The chemical problem at this site is how to cover a nonpolar patch that has charged groups all around it. The target, the C-terminal domain of the bacterial sporulation initiation factor Spo0A, presents leucine, valine, methionine and tyrosine side chains among lysines, arginines and carboxylates. A binder has to shield the greasy parts from water without leaving a buried charge unpaired.

Target sequence: MYNLCVEENNEKKLTEVMNERDIIASLLNQLGIPRNTAGYNYLLYIILKINRSNNINVKLTTELYPQIADELDSSVKRIERGLRYSIEAAWDRNSDGIKDILGYYDDCKPYLSEFIWLLADKYRIINNKKRFTPGF

Starting binder, a two-helix design of 74 residues: QSSEENLSPSQRAELEELRAEFRRLEKILDAAEAAREAADGEEEEAAARAVSDAYYEVYQMMEILMILLFLLLN

Structure prediction before any mutation:
């Protein structure tokens, strides 16, 4: 069993991130993203970064993916491949759920950027509702 | 910007240790996948299990690394 990688700063910061992680994970599960895929983890990390960075105009391919690739000591190609696999798997088995949850009305699988920004928008709406109505 | 130059020496060491472990697990996964492609007959199921086990280790380490990166750089 791995030890928790707790920040030296405070336990409260970790708790907030884990709560946000749990909300995003719930959305990914409802969308049908396979849990044990690299793309699941990439999507979770991407949404956390978009929501926390205040950089809502970030360019995914030229800015965010290279940044994440550097952080993970990986490559943009590996990140994009993992994302495409996970989203395609979810679409193949849950396209109706994806359409309903994300408000995506096309019958064709969404592009990576379409999926990610729709997911980010959905998470932002949920997160704003929690801020105004705590305890619900 | 996500910049690592402002990390303390202990934070940098912990991050590098996790990255090294992640790379080690990825190499094990790559080797398991190659072995599965070469396996036939009765060895196919054992090779598939080895890939599944290696993949699970990579997945778990990736989550740990990503959470730490998020906390340190954001």
């Amino acid at each position: 069993m791995y030890n928790l990688c707790v920040e030296e700063n405070n336990e409260k910061k970790l708790t907030e991130v884990m709560n946000e992680r749990d909300i995003i994970a719930s959305l990914l599960n409802q969308l049908g993203i396979p849990r044990n895929t690299a793309g699941y983890n990439y999507l979770l990390y991407i949404i956390l970064k978009i929501n926390r960075s205040n950089n809502i105009n970030v360019k995914l391919t030229t800015e965010l993916y290279p940044q994440i690739a550097d952080e993970l000591d990986s490559s943009v190609k590996r990140i994009e491949r993992g994302l495409r696999y996970s989203i395609e798997a979810a679409w193949d088995r849950n396209s109706d759920g994806i359409k309903d949850i994300l408000g995506y009305y096309d019958d064709c699988k969404p592009y990576l950027s379409e999926f990610i920004w729709l997911l980010a928008d959905k998470y932002r709406i949920i997160n704003n509702k929690k801020r105004f109505t705590p305890g619900f | 910007q996500s910049s690592e130059e402002n990390l303390s020496p202990s934070q940098r060491a912990e991050l590098e240790e996790l990255r090294a472990e992640f790379r080690r697990l990825e190499k094990i996964l790559d080797a398991a996948e190659a072995a599965r492609e070469a396996a036939d007959g009765e060895e196919e199921e054992a090779a598939a299990r080895a890939v599944s086990d290696a993949y699970y280790e990579v997945y778990q380490m990736m989550e740990i690394l990503m959470i730490l990166l998020f906390l340190l750089l954001n």

Every structure and outcome below comes from computational prediction, with no binding experiment behind it. At the start, the binder's second helix lays Met62, Met66, Phe70 and Leu71 against the target, while Arg19 and Arg23 on its first helix reach target Glu71 and Asp73. Each mutant is made from the best binder so far, which I call the template.

Arg19Tyr with Phe70Trp is expected to reduce affinity sharply. In the template, Arg19 hydrogen bonds to the backbone of target Glu71, and Phe70 sits among target Val17, Tyr45, Leu48, Lys49 and Arg52. The mutant cannot be placed reliably, so a lost hydrogen bond and an oversized indole are only plausible causes.

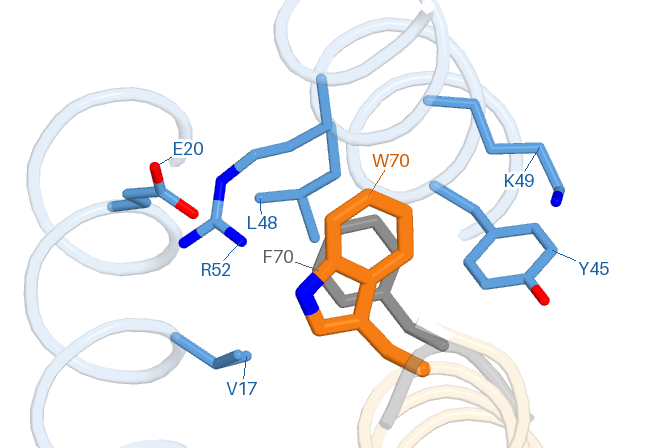
Phe70Trp near target Val17, Tyr45, Leu48 and Arg52, with the old side chain gray, the new one orange and target residues blue. Only one of the repeated predictions is pictured each time, with dashes for its possible hydrogen bonds; some don't hold up in repeat predictions, and the text doesn't count them.

Combining Ser2Asn, Glu57Asp, Tyr59Phe and Leu72Pro is expected to reduce affinity greatly, and no trustworthy complex emerges. Of the original binder residues, only Tyr59 has a steady contact, with target Asn36. Proline lacks the amide hydrogen a helix needs, so it may distort the end of the second helix.

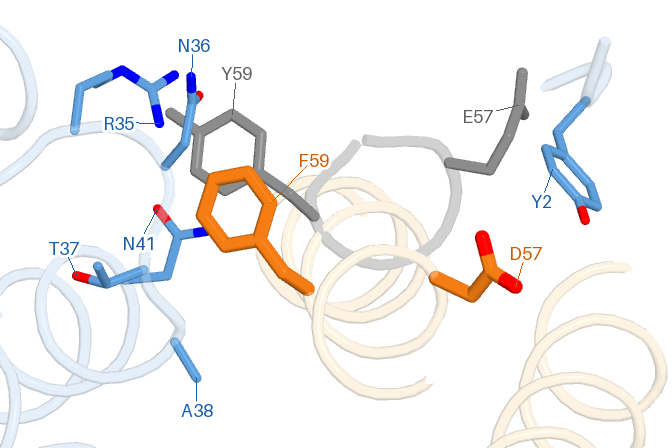
Tyr59Phe and Glu57Asp, with target Arg35, Asn36, Ala38 and Asn41.

With Arg19Glu, Arg23Phe, Glu57Asp and Leu71Ala, predicted affinity is about unchanged, and the template stays. The links to target Glu71 and Asp73 vanish, while Ala71 still touches target Leu14 and Val17. New packing of binder Glu63 on target Leu44, and binder Ile67 on target Arg21, may offset the losses.

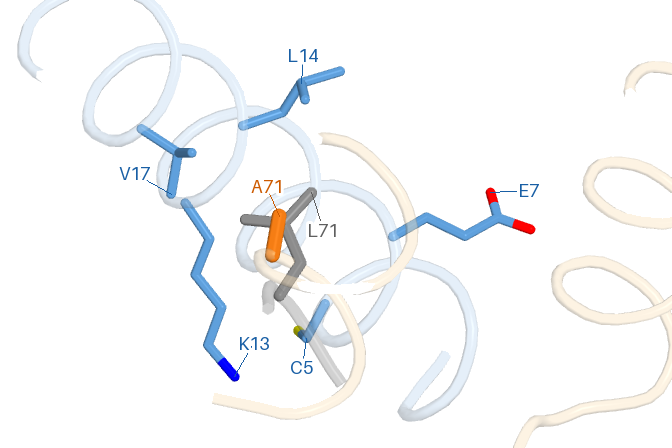
Leu71Ala beside target Lys13, Leu14 and Val17.

Ile64Lys plus Asn74Gln is expected to enhance affinity, and this mutant becomes the template. Lys64 rests against target Tyr2 as isoleucine does, and Gln74 only grazes target Lys49. Lysine can pack through its methylenes while leaving its charge in water, but the contacts do not explain the gain.

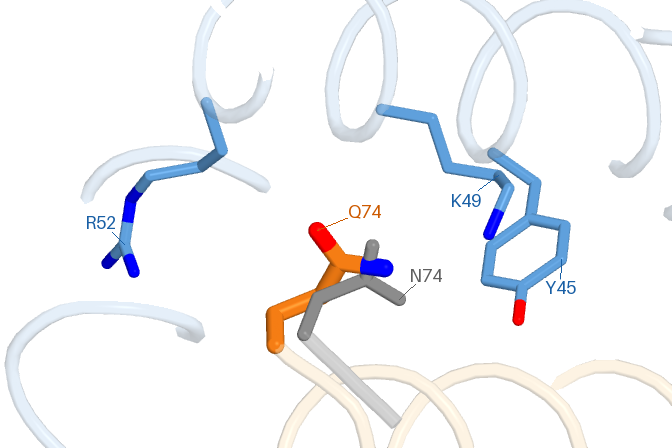
Asn74Gln near target Tyr45, Lys49 and Arg52.

Met66His together with Leu69Tyr is expected to reduce affinity severely, leaving no dependable binding mode. The template's Met66 lies among target Asn41, Tyr42, Tyr45 and Leu72, and its Leu69 meets target Glu71. A rigid, polar imidazole probably fills methionine's space poorly, although the tyrosine could share the blame.

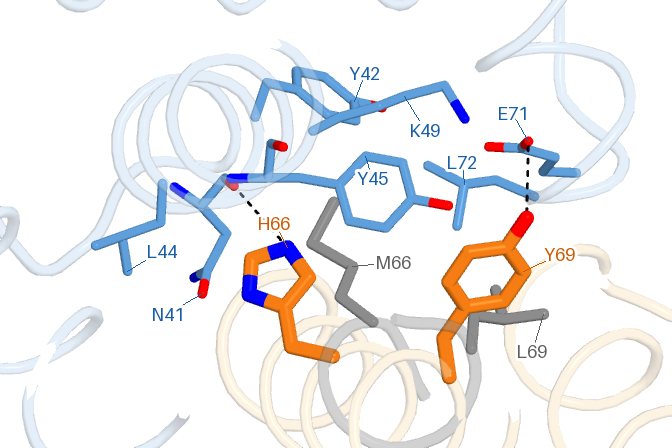
Met66His and Leu69Tyr, with target Asn41, Tyr42, Tyr45 and Glu71.

Tyr55Gln, on its own, is expected to enhance affinity and is carried forward. In the current template Tyr55 has no stable partner, and Gln55 merely brushes target Asn36. A smaller polar group may suit this edge better, though no firm new contact accounts for it.

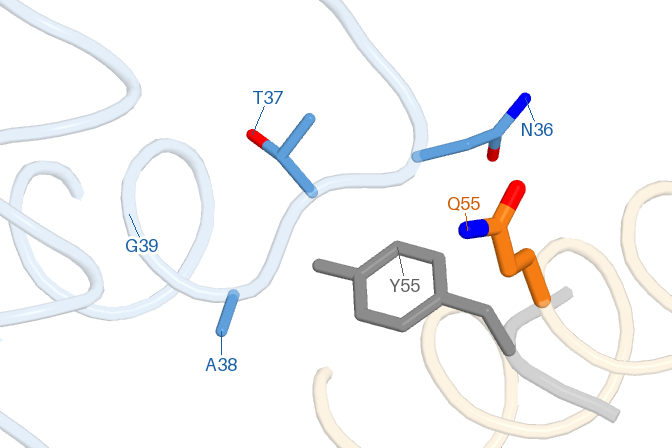
Tyr55Gln beside target Asn36, Thr37 and Ala38.

Glu14Leu, Leu18Arg, Met66Pro and Ile67Phe are together expected to reduce affinity drastically, and the binder's placement becomes uncertain. The template's Glu14 contacts target Leu4, and its Ile67 contacts target Tyr2 and Val17. My main suspect is Pro66, which both removes methionine's packing surface and tends to break a helix.

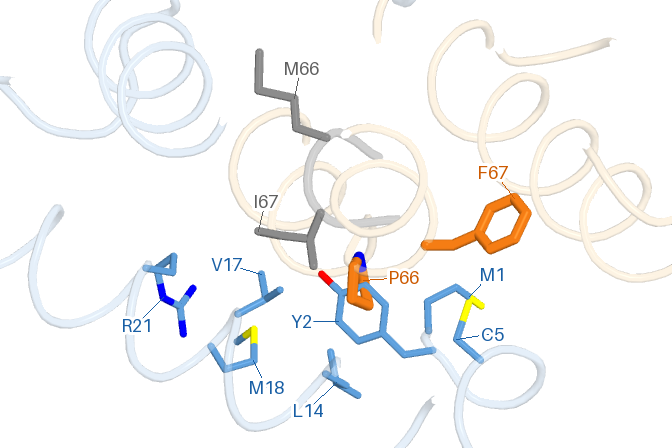
Met66Pro and Ile67Phe laid onto the earlier design's pose, with target Tyr2, Val17, Met18 and Arg21.

The set Glu14Leu, Arg23Lys, Phe70Val and Leu71Val is expected to enhance affinity, and all four enter the template. Val70 keeps target Val17, Tyr45 and Leu48 but no longer reaches Lys49 or Arg52, and Val71 packs with target Asn10, Leu14 and Val17. Binder Leu14 lies against target Met1 and Leu4, Lys23 hydrogen bonds to the backbone of target Asp73, and binder Glu26 and Asp30 now engage target Arg78. The smaller valines may let both helices settle, but no change is isolated here.

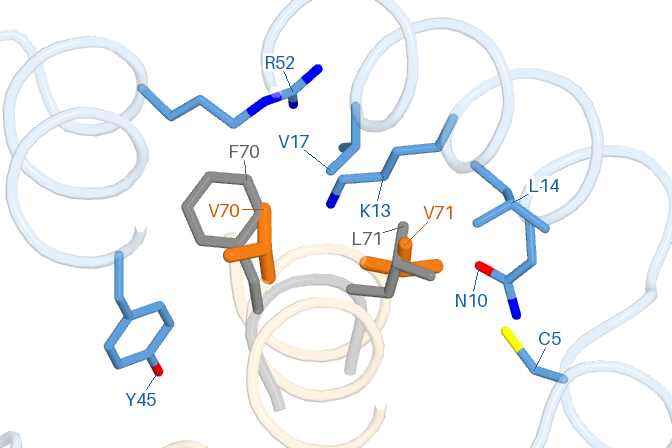
Phe70Val and Leu71Val, with target Asn10, Leu14, Val17 and Tyr45.

Introducing Arg19Lys, Val70Tyr, Val71Trp and Gln74Tyr is expected to reduce affinity. Tyr70 adds hydrogen bonds to target Glu20 and Arg52, and Tyr74 to target Lys49 and Glu71. However, Lys19 loses arginine's bond to the target backbone, and binder Ile67 and Leu69 leave target Met18 and Tyr45, respectively. Hydrogen bonds that compete with water may not repay lost packing.

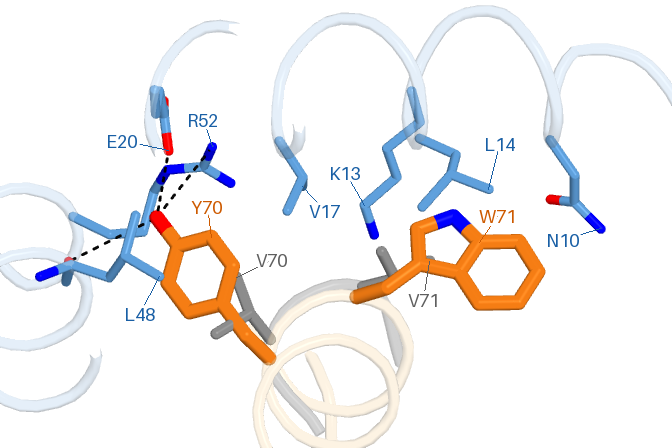
Val70Tyr and Val71Trp, with target Lys13, Val17, Glu20 and Arg52.

For Arg19Glu, Glu26Trp, Met66Ile and Val70Tyr, a large reduction in affinity is expected. Trp26 cannot keep the salt bridge to target Arg78, and Glu19 hardly reaches target Glu71. Branched Ile66 touches target Leu72 but misses Tyr42, while Tyr70 again extends to target Arg52. The damage is probably spread over both helices.

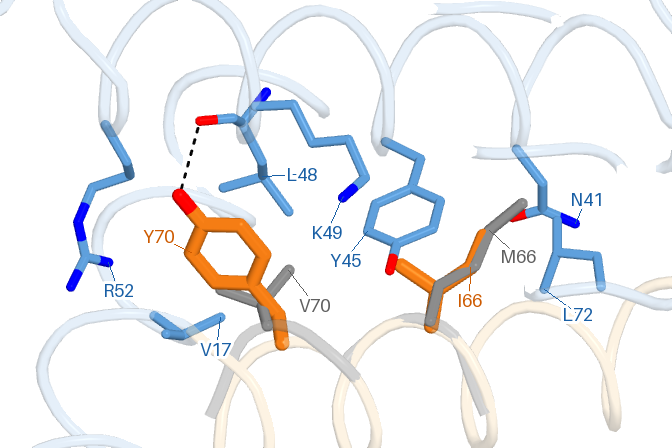
Val70Tyr and Met66Ile, with target Asn41, Tyr45, Leu48 and Arg52.

A mutant carrying Gln11Glu, Glu33Lys, Gln60Asp and Met66Gln is expected to have greatly reduced affinity. It docks differently, with Gln66 over by target Asn10, Lys13 and Leu14, and Lys33 hydrogen bonded to target Tyr2. A polar amide may be unable to hold methionine's place against the target's tyrosines.

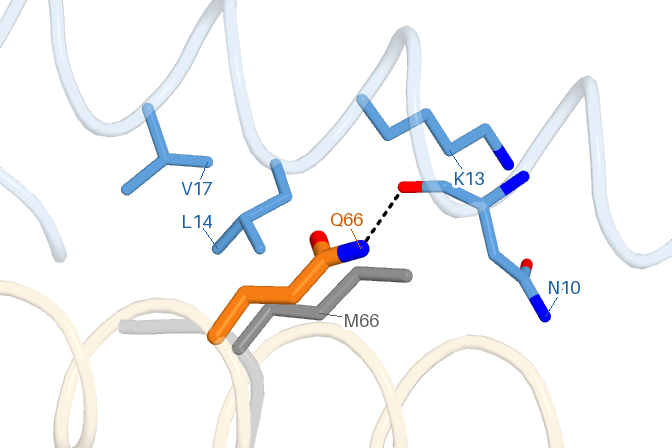
Met66Gln with the old binder laid onto the new pose, near target Asn10, Lys13 and Leu14.

Gln55Tyr, Val70Leu, Val71Leu and Gln74Asn are jointly expected to reduce affinity. Leu70 trades target Tyr45 for Arg52, binder Leu69 also leaves that tyrosine, and Asn74 lacks the backbone hydrogen bond to target Lys13. Undoing Tyr55Gln may contribute too, so the leucines cannot be singled out.

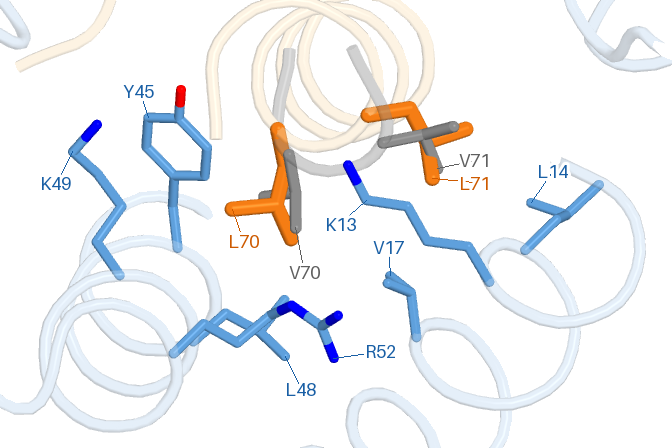
Val70Leu and Val71Leu, with target Leu14, Val17, Tyr45 and Arg52.

Pairing Glu26Gln with Leu69Ile is expected to reduce affinity. Neutral Gln26 loses the salt bridge to target Arg78, and Ile69 keeps target Glu71 but not Tyr45. Both changes roughly preserve size, which suggests that charge, branching or both matter here.

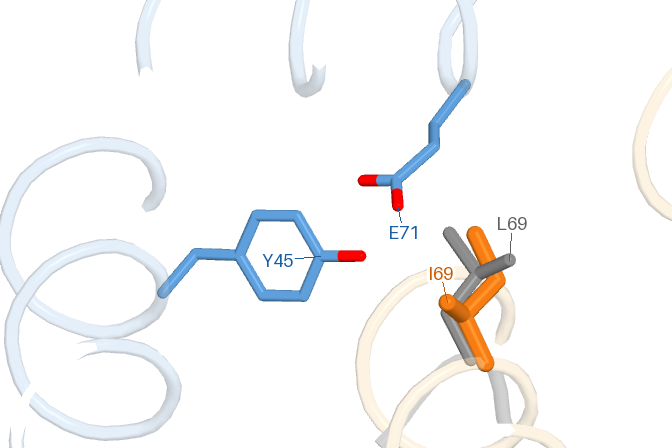
Leu69Ile beside target Tyr45 and Glu71.

Lys23His, Met62Ile, Met66Leu and Val71Ser in combination are expected to reduce affinity steeply. Ile62 retains methionine's partners, but Leu66 swaps target Tyr42 for Leu72, His23 loses the hydrogen bond to target Asp73, and Ser71 touches only target Leu14. Being hydrophobic may not be enough at binder position 66, and serine offers little nonpolar surface at 71.

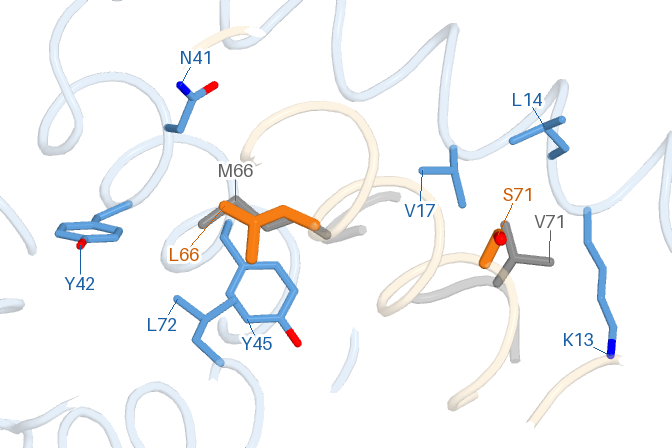
Met66Leu and Val71Ser, with target Leu14, Val17, Tyr42 and Tyr45.

With Ser2Lys, Ser52Glu, Val58Ala and Met61Ala, enhanced affinity is expected, and this becomes the template. None of these positions contacts the target steadily, before or after. Alanine and glutamate favor helices more than valine and serine do, so the benefit may come through the binder's own fold.

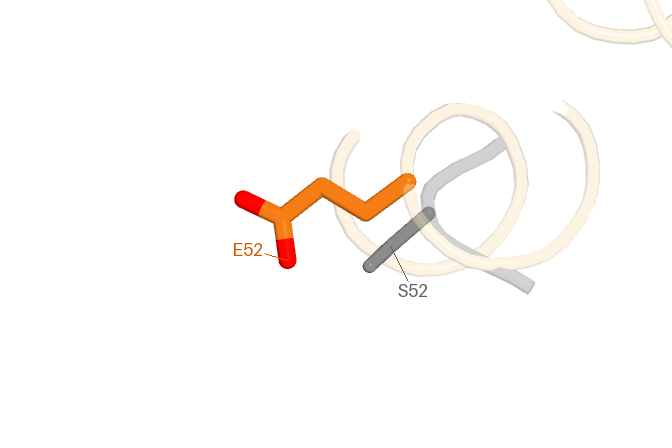
Ser52Glu, with no target residue near enough to draw.

Leu14Met plus Leu18Val is expected to reduce affinity. Met14 gives up leucine's packing on target Tyr2 and Leu4, while position 18 has no steady contact either way. Farther off, binder Met62 leaves target Asn41 and Tyr42, which suggests a shift in how the helices sit.

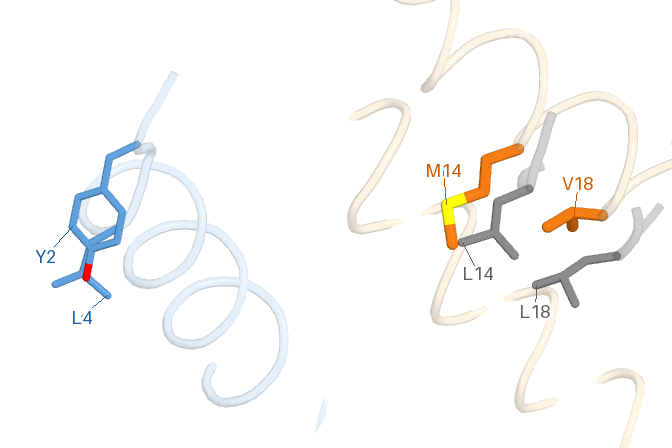
Leu14Met and Leu18Val, with target Tyr2 and Leu4.

Leu14Arg alone is expected to leave affinity much the same, and the template is kept. Arginine also loses target Tyr2 and Leu4, so that packing appears dispensable, and its loss is unlikely to explain the previous mutant by itself.

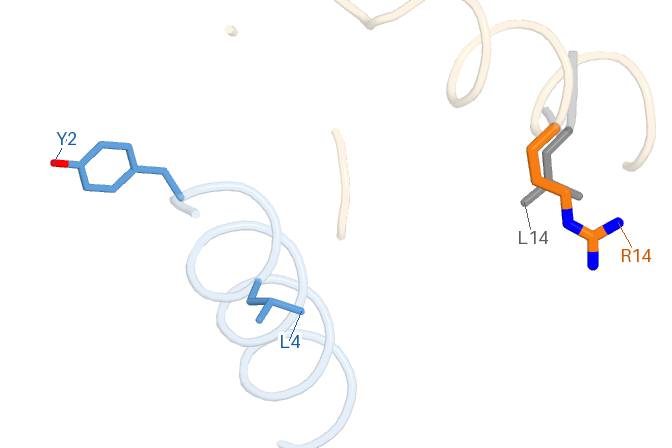
Leu14Arg near target Tyr2 and Leu4.

The best design overall carries Ser2Lys, Glu14Leu, Arg23Lys, Ser52Glu, Tyr55Gln, Val58Ala, Met61Ala, Ile64Lys, Phe70Val, Leu71Val and Asn74Gln. Its interface is modelled with confidence, and the changes together are expected to enhance affinity greatly over the start.

Final sequence: QKSEENLSPSQRALLEELRAEFKRLEKILDAAEAAREAADGEEEEAAARAVEDAQYEAYQAMEKLMILLVVLLQ

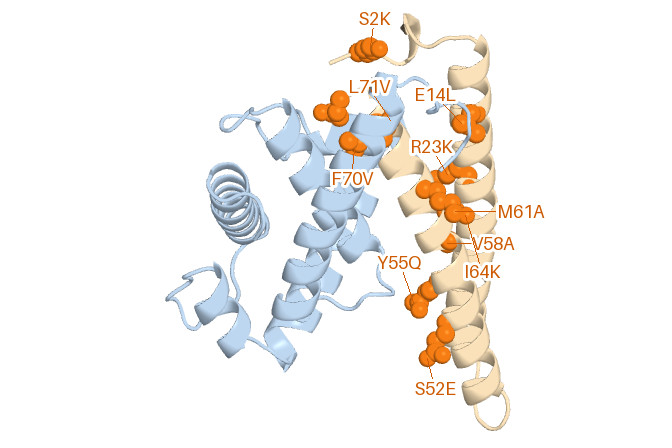
The final complex, with the target pale blue, the binder pale orange and side chains that differ from the start as orange spheres.

The predictions favor a nonpolar face on the binder's second helix, centered on Met66 against target Asn41, Tyr42, Tyr45 and Leu72, and supported by binder Met62, Leu65, Ile67 and Leu69. Every mutant lacking that flexible, unbranched methionine fares far worse, although each carries other changes. At binder positions 70 and 71 they favor compact valines, which together cover target Leu14, Val17, Tyr45 and Leu48.

Around that core, the favored design matches the target's polar groups. Binder Glu26 and Asp30 pair with target Arg78, and binder Glu63 with target Arg21 and Arg35. Binder Arg19 and Lys23 bond to the target backbone from Glu71 to Asp73, binder Tyr59 covers target Asn36 to Ala38, and glutamine is preferred to tyrosine at binder position 55. The predictions argue against prolines in the second helix, bulky rings at 70 and 71, and removing the charge at 26, with the caution that each of these appears only alongside other changes.